Substitutions in a minibinder against a phage tail assembly protein

The starting design is a 64-residue minibinder that lays two helices against a phage tail assembly protein.

Target: MKHEVIINNKKYEMPKMDVDTYMEYLEIRDDIMGTEKKNGLYTAAQFRKMMDCICMVYGNQFTVDELKDKDTGLGVAAIIMEFASIETSLGDEVNAKVEKLQENFSNGK

Starting design: SLREDFERRLAFLRQLKPDLQEEYRNSPPSNELLREQYRKLMRFQRRVKRRLIRRYRRAVREAQ

Modelled complex:
């Protein structure tokens, strides 16, 4: 499933996530989820990490300043929802990666 | 608890809907691409909420 974001008057497609990016995403997600369980209020640092993570999973095709731009970027709720949508997309992509690895391993190539 | 975690997450998702709608309303009317992104995110919010409810119902059934 293709995942994309429309900001900066452009459409950006999320590239395939490599292992290093996935591990970094998990660290940020766990930090964010811990705060959501307590009171639902993010610190500025956590919100910045959320934006950094969105940029990272999109291969740094855009910057945080472009993501949060007042005219062509996303507001607070939209950024939160965009970050949440990464997890939804990853379920399908992780299953596809596991299936490819199993296929290659079984074929003995 | 299972119920308390679900209710907290559901309330959070429910609050995001009006916040997204307000941001959409305040976005420049001439920026069709940005408005399309907001429509996409509002659809995602609804989809995530439905999935959360479905997963909770299944977890309650399996705990009985």
């Amino acid at each position: 499933m293709k995942h994309e974001v429309i900001i900066n008057n452009k459409k950006y497609e999320m590239p395939k996530m490599d292992v290093d990016t996935y591990m970094e995403y998990l660290e940020i997600r766990d930090d964010i989820m811990g705060t959501e369980k307590k009171n639902g209020l993010y610190t500025a640092a956590q919100f910045r990490k959320m934006m950094d993570c969105i940029c990272m999973v999109y291969g740094n095709q855009f910057t945080v300043d472009e993501l949060k731009d007042k005219d062509t970027g996303l507001g607070v709720a939209a950024i939160i929802m965009e970050f949440a949508s990464i997890e939804t997309s990853l379920g399908d992509e992780v299953n596809a990666k596991v299936e490819k690895l199993q296929e290659n391993f079984s074929n003995g190539k | 608890s299972l119920r308390e975690d679900f209710e907290r997450r559901l309330a959070f998702l429910r609050q995001l809907k009006p916040d997204l709608q307000e941001e959409y309303r305040n976005s420049p009317p001439s920026n069709e691409l940005l408005r399309e992104q907001y429509r996409k995110l509002m659809r995602f919010q609804r989809r995530v909420k439905r999935r959360l409810i479905r997963r909770y119902r299944r977890a309650v059934r399996e705990a009985q």

Binder F12, L16, L20, E23, Y38, L41 and Q45 sit along target residues 75–81, a largely nonpolar helix and its approach. Binder Q37 and K40 hydrogen-bond to a target strand at I6 and E4. All structures and outcomes here are computed, not measured.

Each design is made from the reference, the best design so far. Below, residues belong to the binder unless marked as the target's.

Design 1. Should F12L+Y38F be considered a predicted gain-of-binding variant? Result: No, it loses heavily. In the first helix, leucine keeps contact with target Y42 but lets go of target E36 and I80. In the second, F38 lacks the hydroxyl that bonded to the target G75 backbone. Either loss could be responsible.

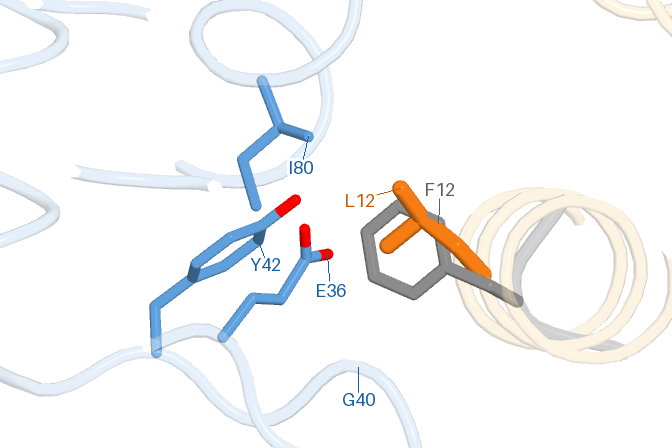
F12L near target E36, Y42 and I80, with the old side chain gray, the new one orange and target residues blue. Here and below, any dashes link polar atoms that lie close in one sampled model; the description keeps to bonds found in a majority of the models.

Design 2. Does Q45N+V48T hurt or help modelled binding? Result: It helps, and becomes the reference. The shorter N45 still rests on target M81, while T48, like valine, only grazes target T88. Binder E36 gains a salt bridge to target K11, which may contribute, but neither substitution can be credited alone.

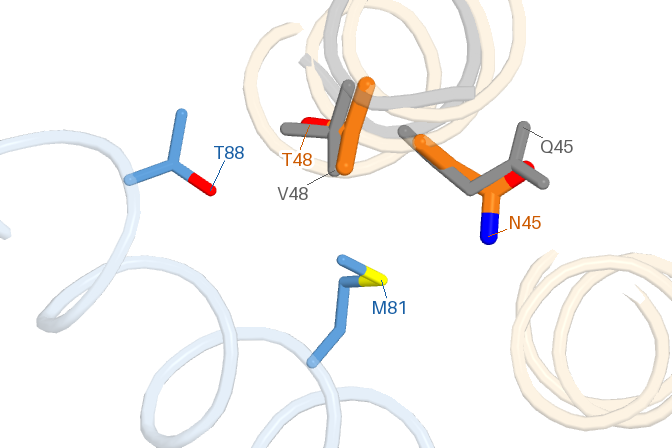
Q45N+V48T near target M81 and T88, with the old binder laid onto the new pose.

Design 3. Is the K40I+F44N variant predicted to hold the target more tightly? Result: Seemingly yes, and it becomes the reference. Position 40 gives up a salt bridge to target E4 for a light touch on target I6. N44 makes only faint contacts where phenylalanine lay against target M81, S85 and T88. These losses do not explain the gain.

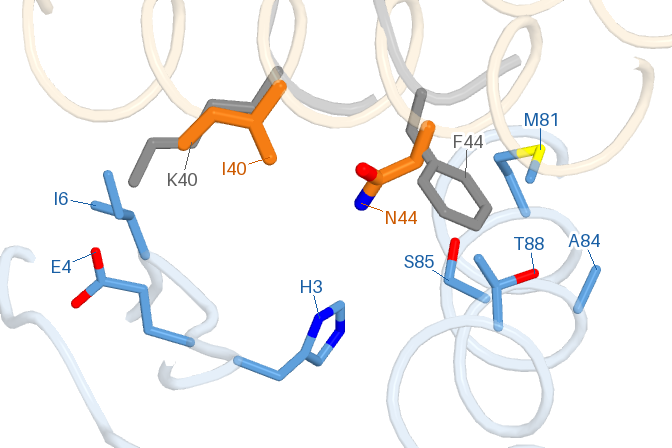
K40I+F44N near target E4, I6, M81, S85 and T88.

Design 4. What is the expected binding outcome of L13F+E36H? Result: Likely comparable to the reference, which stays. The larger F13 reaches target M81 and A84, and H36 keeps glutamate's contact with target I6. Polar links from T48 and R55 to target T88 and E87 disappear, perhaps offsetting the added packing.

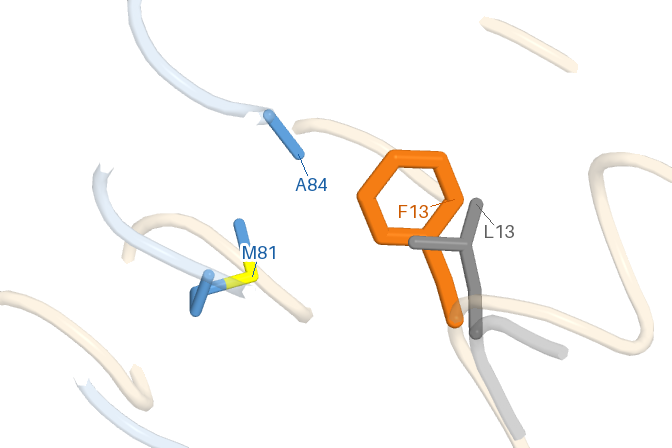
L13F near target M81 and A84.

Design 5. Does L16V+L20R count as a predicted gain in binding? Result: No, it is a large loss. Both first-helix positions lose target A77, and R20 also loses target A78. The binder shifts, and E23 no longer bonds to the backbone of target V76 and A77. A shorter side chain and a charge probably suit this nonpolar patch poorly.

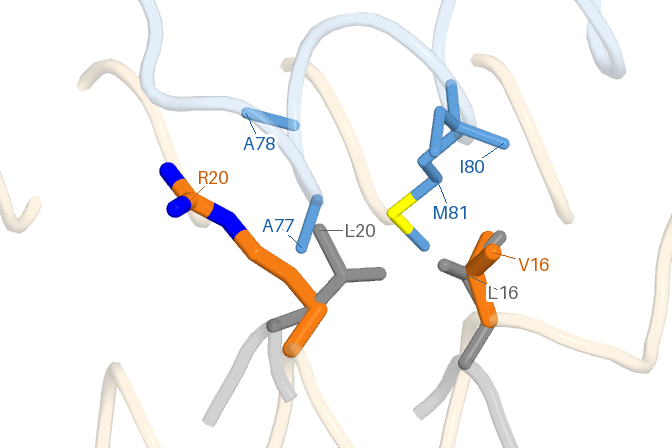
L16V+L20R near target A77, A78, I80 and M81.

Design 6. Is L20F+E23M expected to hurt or help binding? Result: It hurts badly, and no reliable placement emerges. L20 fitted against target A77, A78 and M81, where a ring may be too bulky. E23 accepted hydrogen bonds from the backbone of target V76, A77 and A78, capping the start of that helix. Methionine cannot reproduce this cap.

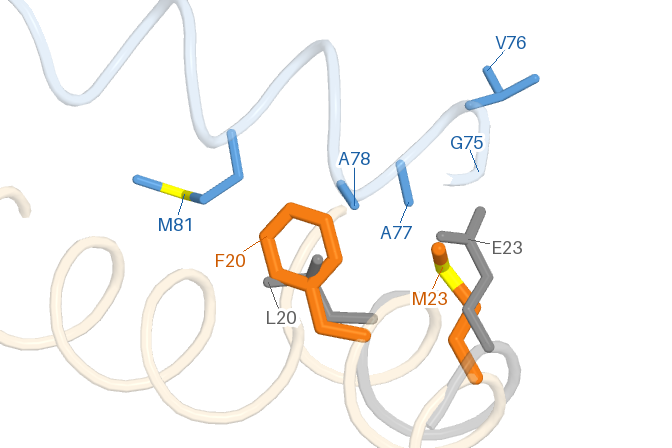
L20F+E23M laid onto the earlier pose, near target V76, A77, A78 and M81.

Design 7. Does the L16Q+E36Q variant grip more tightly in the model? Result: Seemingly not; its grip loosens greatly, leaving its position uncertain. L16 lay against target A77, I80 and M81, nonpolar side chains that offer an amide no partner. That seems a likelier cause than the milder change beside target I6 at position 36.

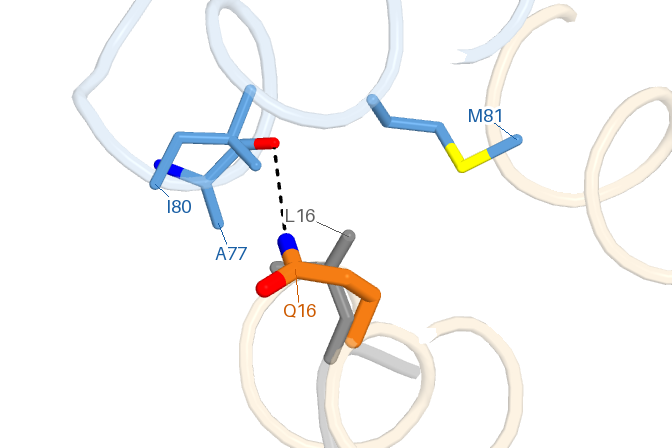
L16Q near target A77, I80 and M81.

Design 8. How is E23D+N31Y expected to bind relative to the reference? Result: Likely much impaired. Aspartate keeps the charge but is one carbon shorter, and the bonds to the target backbone vanish. In the loop, Y31 finds no lasting contact where asparagine only brushed target N9 and D71. This suggests that reach matters at position 23.

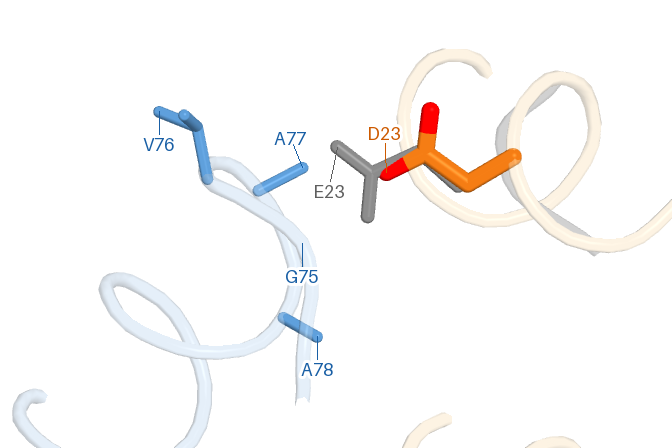
E23D near target G75, V76, A77 and A78.

Design 9. Should F12M+L16G be considered a predicted gain-of-binding variant? Result: No, it loses heavily. M12 leaves target I80 for target Y42, M50, F83 and A84. Glycine removes the side chain that covered target A77, I80 and M81, and may also weaken the binder's helix. Methionine's new contacts apparently do not compensate.

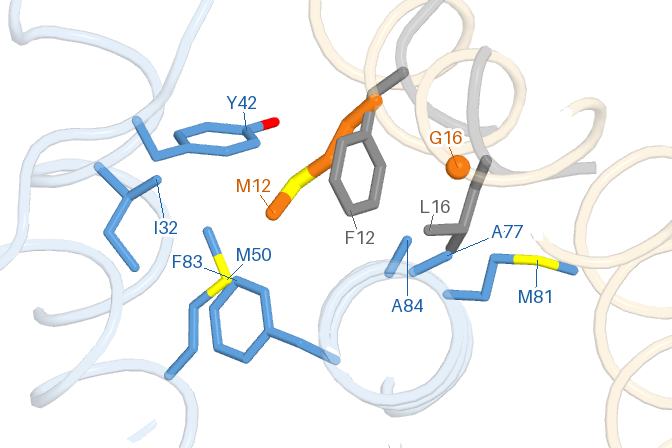
F12M+L16G near target Y42, M50, A77, M81, F83 and A84, with the old binder laid onto the new pose.

Design 10. Does E23V+R47N hurt or help predicted binding? Result: It hurts severely, and the model cannot place the binder with confidence. Valine has no side-chain oxygen to cap the target helix. R47 only skimmed target M1, so the missing cap is the more plausible cause.

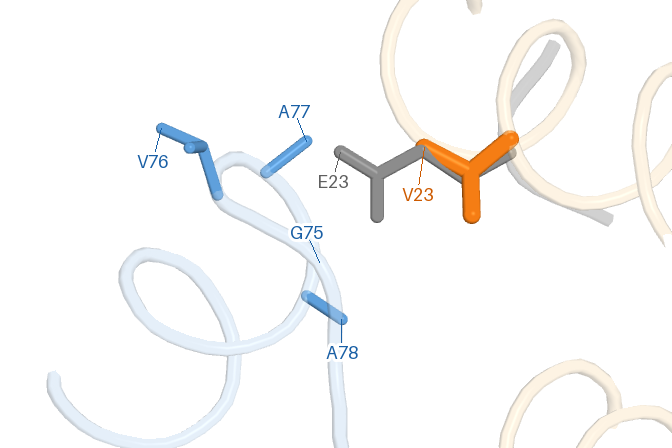
E23V laid onto the earlier pose, near target G75, V76, A77 and A78.

Design 11. Is the N31Q+E36L variant computed to hold on more tightly? Result: Seemingly not; its grip stays similar, and the reference stands. The longer Q31 reaches the target D71 backbone with a hydrogen bond, to no evident benefit. L36 lies against target I6 as glutamate did, suggesting that this contact needs no charge.

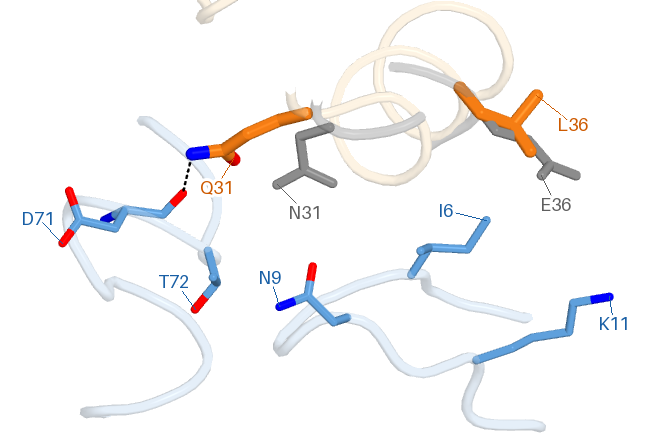
N31Q+E36L near target I6, N9, K11 and D71.

Design 12. What binding outcome is expected for L16F+E36D? Result: Likely far poorer than the reference, with no dependable binding position. Phenylalanine is nonpolar but may overfill leucine's place among target A77, I80 and M81. Position 36 has accepted histidine and leucine beside target I6, which points toward L16F without clearing the short aspartate.

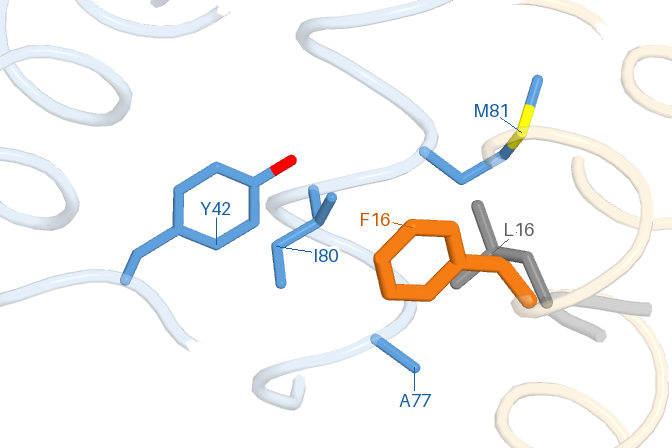
L16F near target Y42, A77, I80 and M81.

Design 13. Does Y38F+R58F count as a predicted gain in binding? Result: Yes, it gains binding and becomes the reference. F38 gives up tyrosine's contacts with target G75 and A78, and position 58 stays clear of the target. Q37 newly bonds to the target G73 backbone and meets target L74, so the benefit may be indirect. Since Y38F is tolerated here, F12L becomes the stronger suspect in design 1.

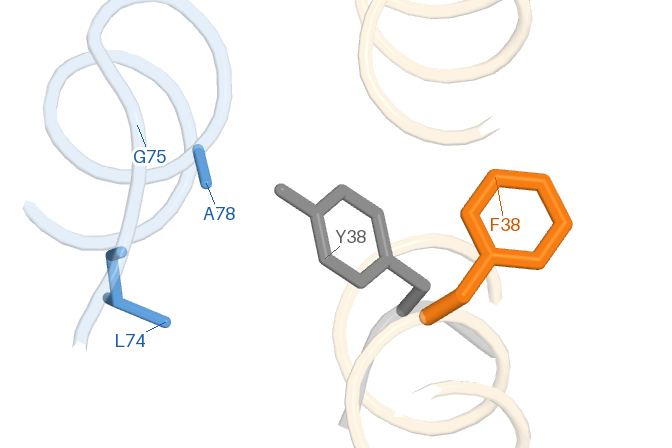
Y38F near target L74, G75 and A78.

Design 14. Does E23T+L33F hurt or help modelled binding? Result: It hurts greatly, and no trustworthy complex emerges. Threonine can hydrogen-bond, but is probably too short to replace glutamate at the target backbone. Exchanging the leucine beside target N9 for a ring may add to the damage.

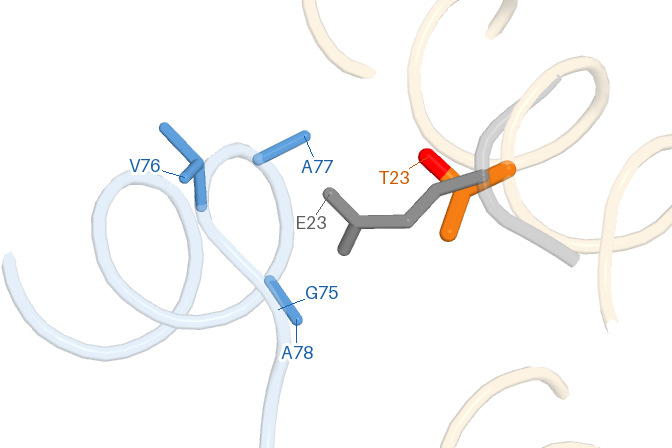
E23T laid onto the earlier pose, near target G75, V76, A77 and A78.

Design 15. Is the D5Y+R8Q variant predicted to grip more tightly? Result: Seemingly not; its grip stays similar, and the reference is kept. Early in the first helix, Y5 picks up target M33, while Q8 retains little of arginine's contact with target K37. Q37 also loses its bond to target G73. The changes may roughly cancel.

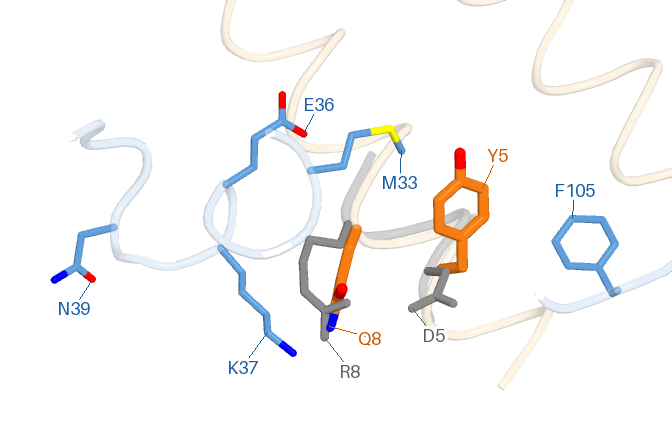
D5Y+R8Q near target M33 and K37.

Design 16. How is D19L+E36H expected to compare with the reference in binding? Result: Likely impaired. L19, like aspartate, hardly reaches target A77, and H36 still meets target I6. Q37 loses its bond to target G73, but that also happens in design 15 without a net loss. E36H appears in the neutral design 4, casting suspicion on D19L, though the contacts give no clear reason.

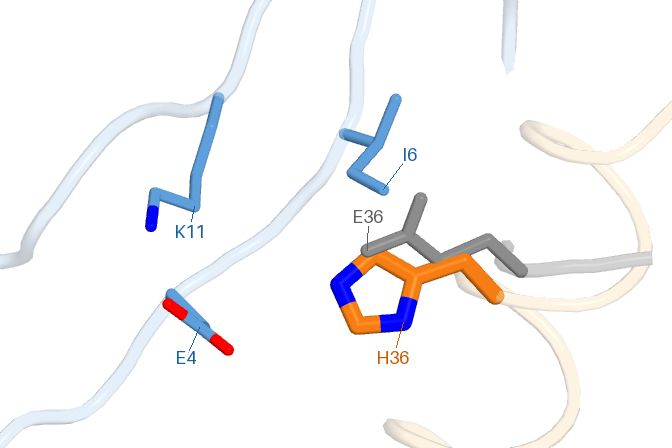
E36H near target E4, I6 and K11.

Design 17. Should L33K+N44G be considered a predicted gain-of-binding variant? Result: No, it loses heavily. K33 keeps leucine's contact with target N9 but adds a charge. G44 loses asparagine's contact with target S85 and may make the second helix less stable. The two effects cannot be separated.

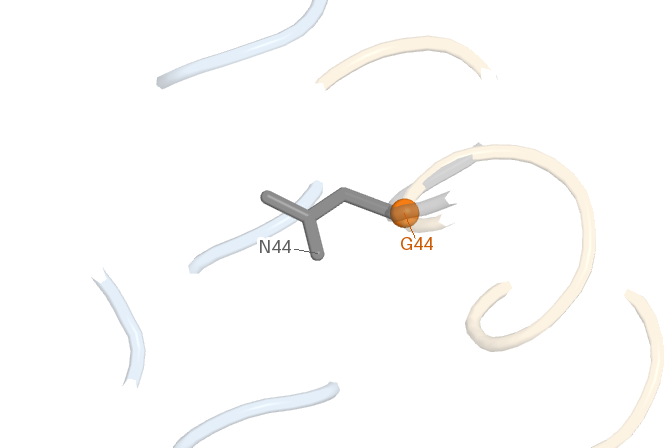
N44G, with the old binder laid onto the new pose and no target residue close enough to draw.

The best overall is design 13, which carries Y38F+K40I+F44N+Q45N+V48T+R58F and is predicted, with a confident interface, to bind far better than the start.

Final design: SLREDFERRLAFLRQLKPDLQEEYRNSPPSNELLREQFRILMRNNRRTKRRLIRRYRFAVREAQ

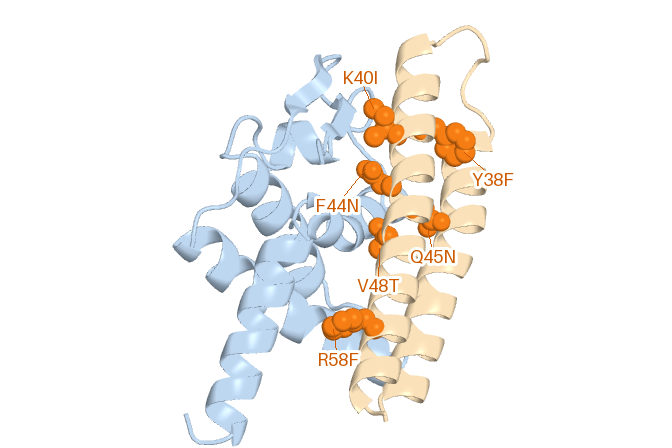
The final complex, with the target pale blue, the binder pale orange and side chains that differ from the start as orange spheres.

The predictions favor a binder anchored on the target helix spanning V76 to M81. Position 23 appears to need glutamate, with both the reach and the oxygens to cap its backbone. The nonpolar face is best served by leucines at 16 and 20 and phenylalanine at 12, with L41 alongside. Because substitutions come in pairs, these preferences are inferences.

On the second helix, the favored design has Q37 bonding to the backbone of target I6 and G73, I40 against target E4 and I6, and small polar asparagines at 44 and 45 beside target S85 and M81. R9, R43 and R51 form salt bridges to target E36, E4 and D92, though none is varied. Positions 5, 8, 13, 31 and 36 seem more forgiving.

The predictions argue against shortening or neutralizing E23, changing the size or polarity of L16 and L20, and putting glycine in the interface helices. Replacing F12 or L33 also looks risky.